Nanobody replacements against a signal transducing protein from Anaerotignum

Target, the Anaerotignum signal transducing protein: MVRMTKCITVSTAAEKERILNLLVENNIPYRVKMDNVNQSMTFSGFGGVNSVKISYTFYVKKDQVDEALFLIRGGTLS

Starting nanobody, numbered sequentially along the chain: QVQLQESGGGLVQAGGSLRLSCAASGSISYFGDMGWYRQAPGKEREFVATIFRSGRAYYADSVKGRFTISRDNAKNTVYLQMNSLKPEDTAVYYCAVEDRPSYDSPYYRRYWGQGTQVTVSS

In silico complex, binder last:
């Protein structure tokens, strides 16, 4: 079993797809964990409002975390 | 603080070779890439090559097959072997090193050398 460590957490499907494509294109093994994160507004006068926020956490091999983060921030672009 | 010292630049005829070196010193945590960027007069600085602690390397398309990057982690030194040099490779070459406090830190700092001139004559 390949040991993997947390690389980055993002909160939009667009960011998740971008990162996924970068890792696939560069042959970096990964896992992604999707979590439903309930958000609630609890303040007087409005009552509670629950909204569903999805977070995506990418895991990569320990020795490739720096490589993955470099790619994610556009390091080869300038 | 990290200090970078480039060496190995100079004047060479087209088709020739040069080897650049960059030694990093100071308080380095050793997490992150070591690499090279270049800037020709009147142009924007562009990515050339970088190498990670794992040994994986990335190259700009314009240098693939001609340049080879390597690093010596014990000496905190990165090397760029430049073969089959062309006049369009003429530029100031800058060493860049990323320092992270841990391999998974979202925080990092990039350090830049002062640059070394490479001139390729036809």
């Amino acid at each position: 079993m390949v040991r993997m460590t947390k690389c980055i957490t993002v909160s939009t499907a667009a960011e998740k797809e971008r990162i996924l494509n970068l890792l696939v294109e560069n042959n970096i093994p990964y896992r992604v964990k999707m979590d439903n994160v309930n958000q609630s507004m609890t303040f007087s006068g409005f009552g509670g409002v629950n909204s569903v926020k999805i977070s995506y956490t990418f895991y990569v091999k320990k020795d490739q975390v720096d490589e993955a983060l470099f790619l994610i921030r556009g390091g080869t672009l300038s | 603080q990290v200090q970078l010292q480039e060496s190995g630049g100079g004047l060479v005829q087209a088709g020739g070779s040069l080897r650049l070196s960059c030694a990093a010193s100071g308080s380095i945590s050793y997490f992150g890439d070591m690499g090279w960027y270049r800037q020709a007069p009147g142009k924007e600085r562009e990515f050339v090559a970088t190498i990670f602690r794992s040994g994986r390397a990335y190259y700009a398309d314009s240098v693939k097959g001609r340049f080879t990057i390597s690093r010596d982690n014990a000496k905190n030194t990165v090397y760029l072997q430049m073969n089959s040099l062309k006049p369009e490779d003429t530029a100031v070459y800058y060493c860049a090193v990323e320092d992270r406090p841990s391999y998974d830190s979202p925080y990092y700092r990039r350090y830049w050398g002062q640059g070394t001139q490479v001139t390729v004559s036809s």

Binding was never measured, and every structure and outcome described here was a computed prediction.

In round 1, D33->V, S54->N, Y103->P and D104->T in the binder produced tighter predicted binding than the starting design. V33 in CDR1 kept the contact with target F70, plausibly suiting that aromatic ring better than a charged aspartate. N54 in CDR2 gained a hydrogen bond to the backbone of target D63, and binder Y30 gained one to target D66. In CDR3, P103 gave up the tyrosine's hydrogen bond to target T5, and T104 remained peripheral. No single replacement could be credited, and all four were carried forward.

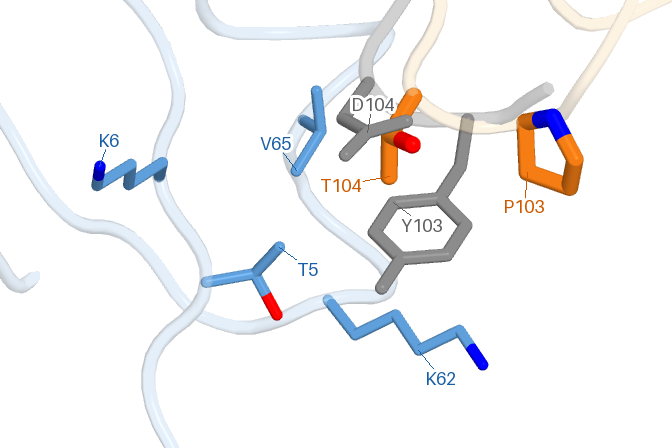
Y103->P and D104->T near target T5, K6, K62 and V65, with old side chains gray, new ones orange and target residues blue. In every panel, a dashed line is a polar contact in that particular model; the discussion ignores those that don't recur across predictions.

Round 2 made E98->Y and R110->K in CDR3, and the variant was predicted to bind far more loosely than the best design so far. It could not be placed reliably on the target and was dropped. Binder E98 had formed a salt bridge with target R73. Tyrosine removed that pairing while lysine kept a positive charge nearby, probably a poor combination.

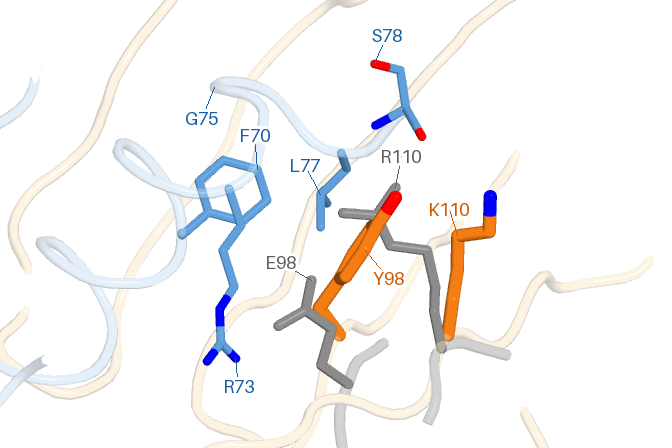
E98->Y and R110->K with target F70, R73 and L77.

In round 3, the N54->S and R110->E variant was compared with the best design so far, and its predicted binding was judged far worse. Its position on the target was uncertain. Serine restored the starting residue, which had lacked the hydrogen bond to target D63. Glutamate might have been expected to complement target R73, so charge alone did not explain the result. Neither replacement was kept.

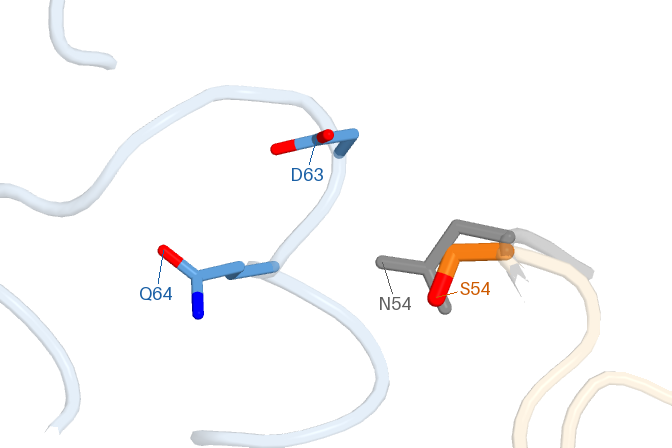
N54->S beside target D63 and Q64.

Benchmarked against the best design so far, the round 4 variant, V33->I, N54->K, R56->F and Y58->R, ranked far lower for predicted binding. No dependable complex emerged, and it was set aside. In CDR2, R56 had formed a salt bridge with target E67, and Y58 a hydrogen bond to the same residue. Phenylalanine could not replace the salt bridge, though any of the four changes could have contributed.

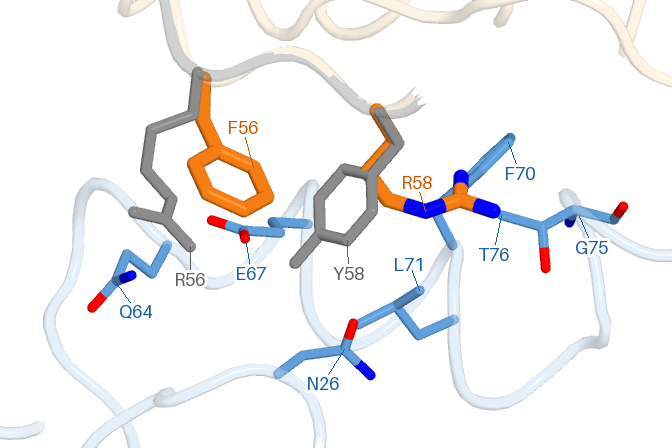
Y58->R and R56->F, laid onto the earlier design's pose, near target N26, E67 and L71.

Grafting Y58->F and R100->Y onto the best design so far in round 5 greatly loosened its predicted grip. The binding geometry became uncertain, and the pair was discarded. Phenylalanine lacked the hydroxyl that had bonded to target E67, while tyrosine could not maintain the salt bridge between R100 in CDR3 and target D66. Both changes removed polar partners for the target's acidic helix, and their effects could not be separated.

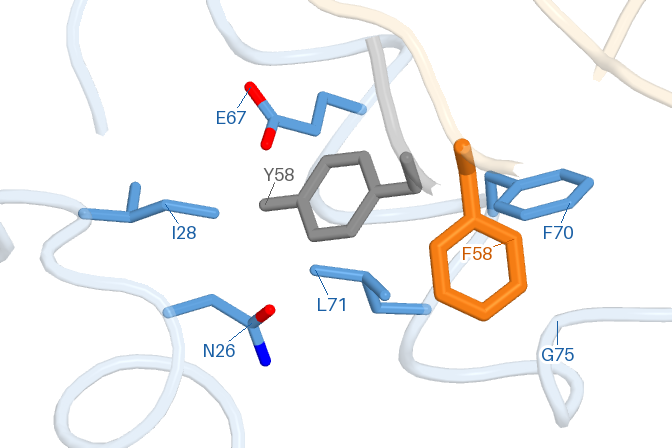
Y58->F near target N26, E67, F70 and L71.

In round 6, Y30->D, F52->N, Y58->K and S105->A produced far looser predicted binding than the best design so far. This variant also lacked a trustworthy placement and was dropped. F52 in CDR2 had covered target D66, E67 and F70, a surface too broad for asparagine to cover. Aspartate at binder position 30 may also have repelled target D66. S105 had only grazed target L69.

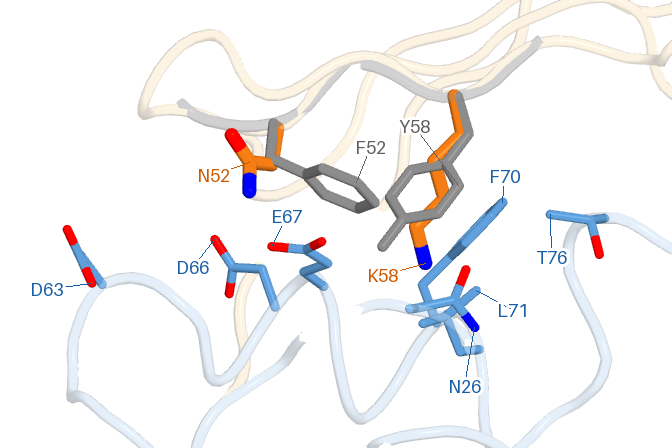
Y58->K and F52->N, laid onto the earlier design's pose, near target D66, E67 and F70.

Round 7 made Y30->R and T104->S, and the variant was predicted to bind about as well as the best design so far. Binder Y30 had hydrogen-bonded to target D66, but arginine found no lasting partner despite its complementary charge. S104 lost a faint contact with target T5. These peripheral contacts appeared dispensable in this setting, and the earlier design was retained.

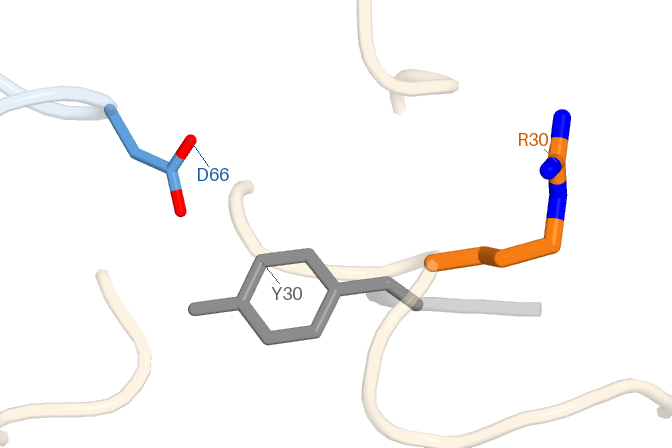
Y30->R beside target D66.

In round 8, the R109->T and R110->D variant was compared with the best design so far, and its predicted binding was judged better. Binder R110 had placed a positive charge near target R73. Aspartate instead formed a salt bridge with it, rested against target L77 and hydrogen-bonded to the backbone of target S78. The nanobody shifted, and framework Y37 gained hydrogen bonds to target T76 and the L77 backbone, while binder Y30 lost its bond to target D66.

Position 109 made no persistent contact before or after, so D110 was the likelier contributor, although it was not tested alone. The contrast with glutamate in round 3 suggested that length mattered as well as charge. Both replacements were carried forward.

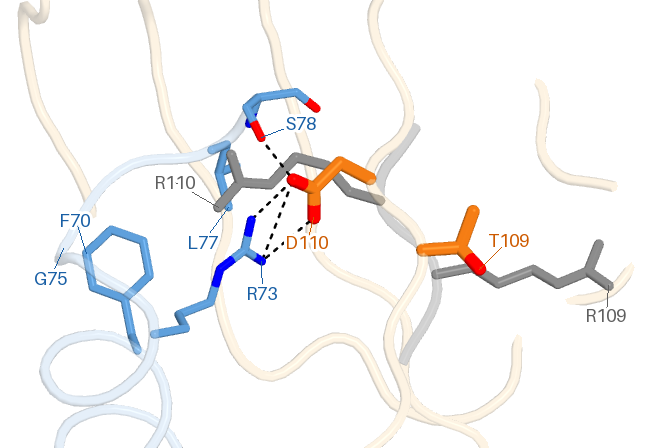
R110->D and R109->T with target R73, L77 and S78.

Benchmarked against the best design so far, the round 9 variant, F31->I and Y58->P, ranked higher for predicted binding. Binder position 31 stayed clear of the target, and P58 gave up the tyrosine's contacts with target N26, E67 and L71. Elsewhere, binder Y30 regained its hydrogen bond to target D66 and binder V33 reached target L77, although other contacts were lost. The local contacts did not explain the gain, but Y58 was evidently not essential. Both replacements were kept.

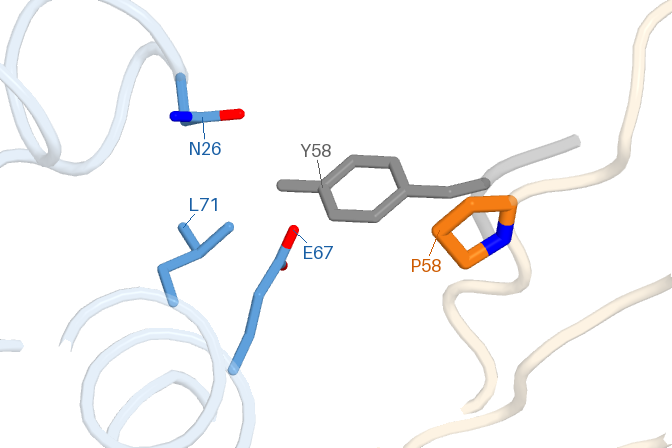
Y58->P near target N26, E67 and L71.

Grafting A96->I and Y108->W onto the best design so far in round 10 greatly weakened its predicted hold. The larger CDR3 residues kept the same partners, I96 against target L77 and W108 against target R73. However, framework Y37 lost its hydrogen bond to target T76, and framework W112 lost contact with target L77. The added bulk may have crowded the target's terminal loop, and the pair was dropped.

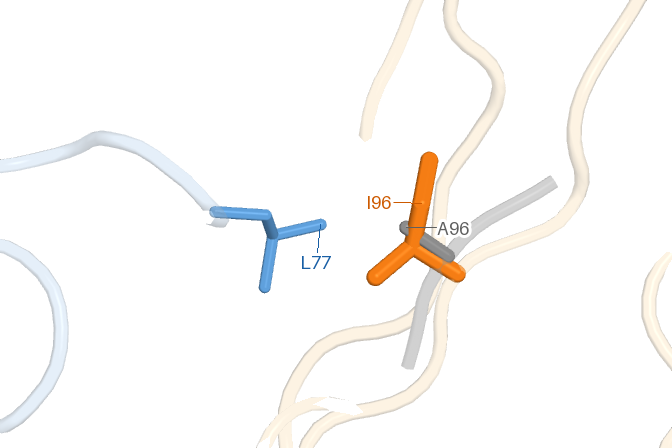
A96->I beside target L77.

In round 11, S105->L and P106->L produced far looser predicted binding than the best design so far. Both CDR3 positions had only brushed the target. L105 still grazed target L69, and L106 made fuller contact with target I8. These contacts did not account for the decline, though removing proline may have changed the loop's shape. Neither was kept.

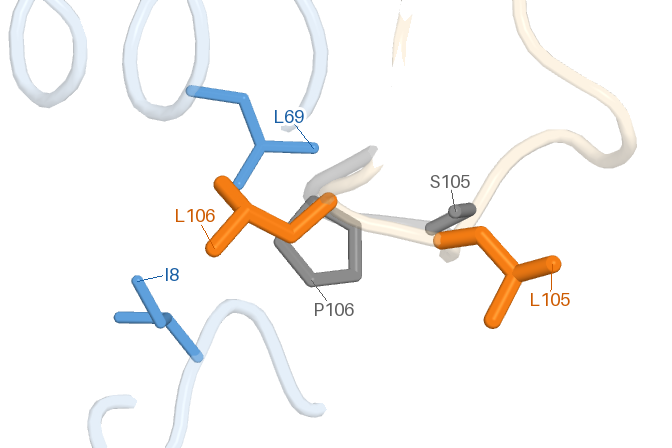
P106->L and S105->L near target I8 and L69.

Round 12 made P103->A and T104->V, and the variant was predicted to bind much like the best design so far. Old and new residues alike skimmed target V65 and L69, with position 104 also near the strand containing target T5. This edge of CDR3 seemed tolerant of small side chains. The best design so far was unchanged.

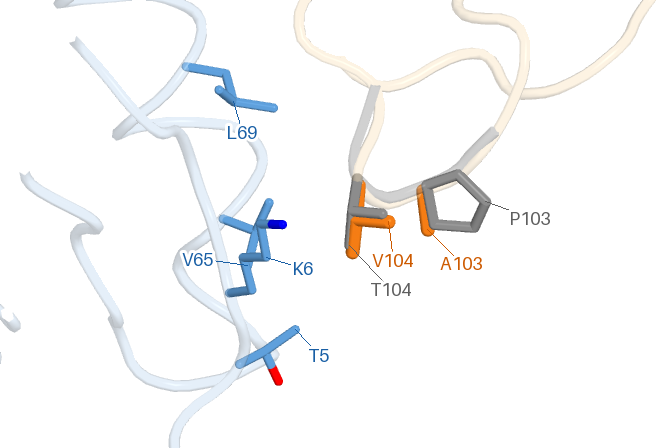
T104->V and P103->A near target T5, K6, V65 and L69.

In round 13, the N54->R and P106->I variant was compared with the best design so far, and its predicted binding was judged worse. R54 exchanged the backbone hydrogen bond to target D63 for a salt bridge and bonded to target Q64, but also approached positively charged target K61. I106 lay against target I8. Meanwhile, binder R100 lost its salt bridge with target D66, and binder V33 lost contact with target L77. New peripheral contacts had apparently come at the expense of central ones, and the pair was discarded.

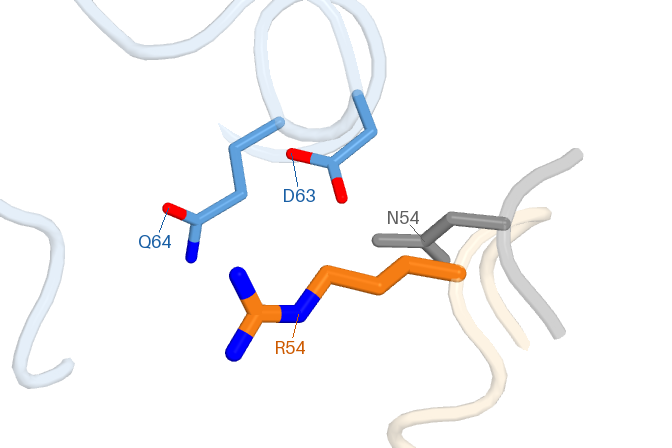
N54->R beside target D63 and Q64.

Benchmarked against the best design so far, the round 14 variant, V33->H, G35->Y, Y108->I and D110->E, ranked far lower for predicted binding. It had no reliable placement and was dropped. Binder V33 and G35 had both been near target L77, where larger rings may not have fitted. Isoleucine removed the aromatic face against target R73, and glutamate lengthened that arginine's salt-bridge partner. The cause could not be narrowed further.

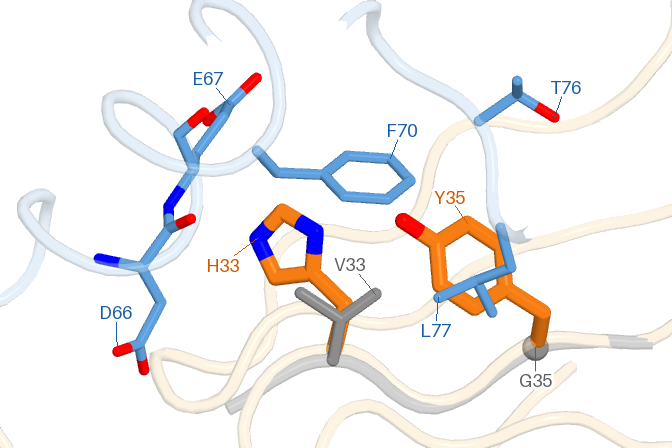
V33->H and G35->Y, laid onto the earlier design's pose, near target F70, T76 and L77.

Grafting I28->G and T104->Y onto the best design so far in round 15 greatly loosened its predicted grip. Y104 settled against target T5 and V65, but binder Y30 lost target D66 and binder V33 lost target L77. Binder position 28 made no lasting contact itself, yet glycine there may have made CDR1 more flexible. Alternatively, the bulky tyrosine may have displaced the binder. Neither replacement was retained.

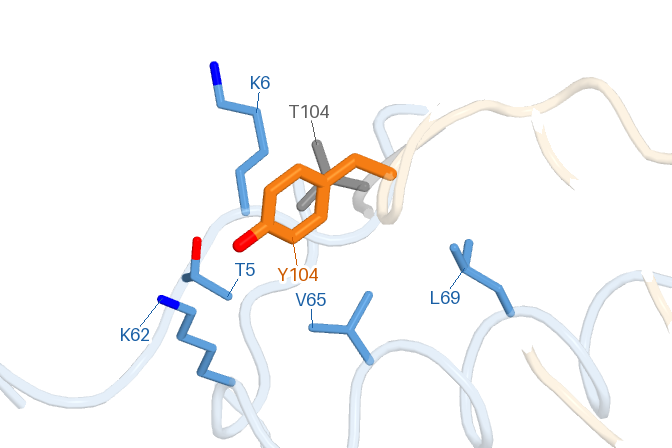
T104->Y near target T5, V65 and L69.

In round 16, V33->I and R100->P produced far looser predicted binding than the best design so far. The complex could not be modelled with confidence, and the pair was dropped. Binder R100 had lain along target D66 and L69, forming a salt bridge with the former. Proline removed that charge and restricted the backbone, while isoleucine added bulk between target F70 and L77. Either could have been responsible.

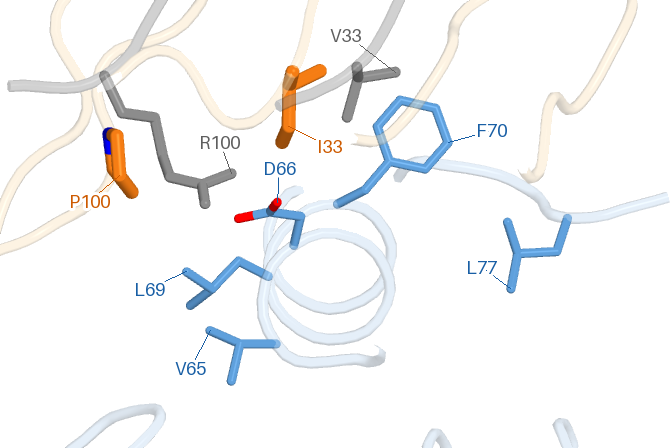
V33->I and R100->P near target D66, L69, F70 and L77.

Round 17 made G32->L and D110->Y, and the variant was predicted to bind far more weakly than the best design so far. Its orientation was uncertain, and it was set aside. Tyrosine could not reproduce the salt bridge from binder D110 to target R73. Leucine may also have crowded target D66, which G32 in CDR1 had just touched.

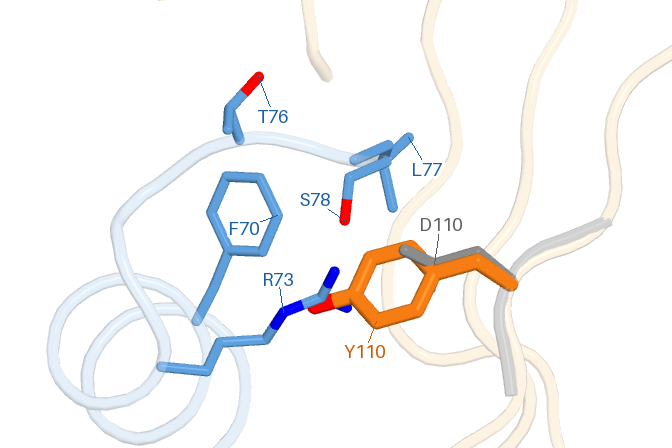
D110->Y, laid onto the earlier design's pose, near target R73, L77 and S78.

In round 18, the N54->Q and A96->W variant was compared with the best design so far, and its predicted binding was judged far worse. Q54 still touched target D63 but lost the backbone hydrogen bond. W96 contacted target F70 instead of L77, the nanobody shifted, and binder Y37 lost its hydrogen bonds to target T76 and L77. As in round 10, a larger residue at 96 accompanied disruption around this loop, suggesting limited room. The pair was dropped.

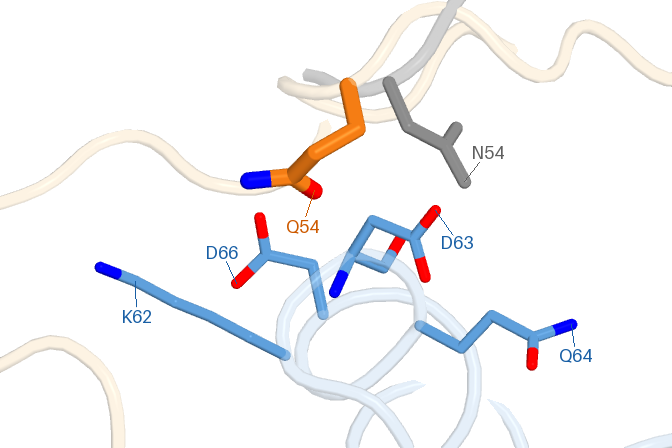
N54->Q near target D63, Q64 and D66.

Benchmarked against the best design so far, the round 19 variant, G32->A, V33->A, N54->T and D110->R, ranked far lower for predicted binding. A32 gained contact with target D66, but A33 only grazed target F70, and T54 lacked the hydrogen bond to target D63. R110 still bonded to the target S78 backbone but could not pair with target R73. The nanobody shifted, and binder Y37 lost its hold on target T76 and L77. This reversed much of the rearrangement in round 8, and none of the four was kept.

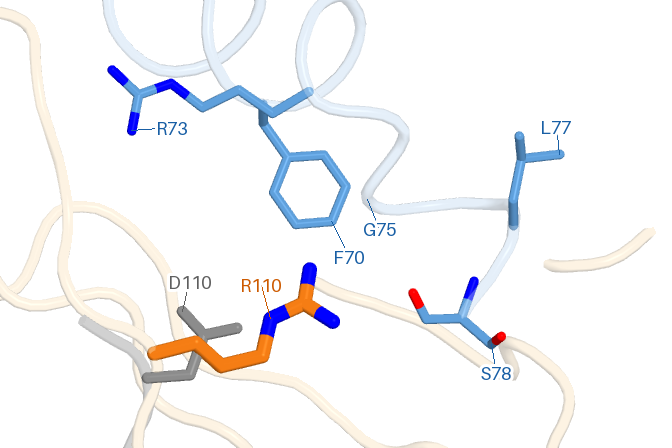
D110->R near target R73, L77 and S78.

The best design overall came from round 9. It carried F31->I, D33->V, S54->N, Y58->P, Y103->P, D104->T, R109->T and R110->D, and was predicted to bind far better than the starting nanobody, with a confidently modelled interface.

Final nanobody: QVQLQESGGGLVQAGGSLRLSCAASGSISYIGVMGWYRQAPGKEREFVATIFRNGRAPYADSVKGRFTISRDNAKNTVYLQMNSLKPEDTAVYYCAVEDRPSPTSPYYTDYWGQGTQVTVSS

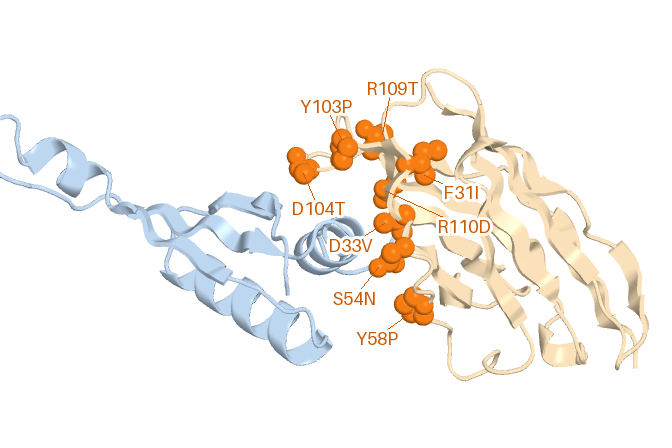
The whole final complex, with the target pale blue, the binder pale orange and side chains that differ from the start as orange spheres.

The predictions favored a binder that matched the charges along the target's helix and fitted closely around its terminal loop. Target R73 was best served by the acidic binder residues E98 and D110, with aromatic Y108 alongside. Target D66 and E67 paired with binder R100 and R56, and aromatic F52 covered them together with target F70. Around target L77, the favored arrangement was a compact hydrophobic V33 and a small A96, with framework Y37 and W112 supplying both surface and hydrogen bonds to the loop. A short polar N54 suited the backbone of target D63.

The predictions disfavored variants that placed positive charge at binder position 110, removed the salt bridges, or added bulk at 33, 35 or 96. Larger side chains at 104 to 106 gained contacts but appeared only in variants with weaker predicted binding, whereas small ones were tolerated at 103 and 104. Because every round combined replacements, these preferences remained inferences about individual positions.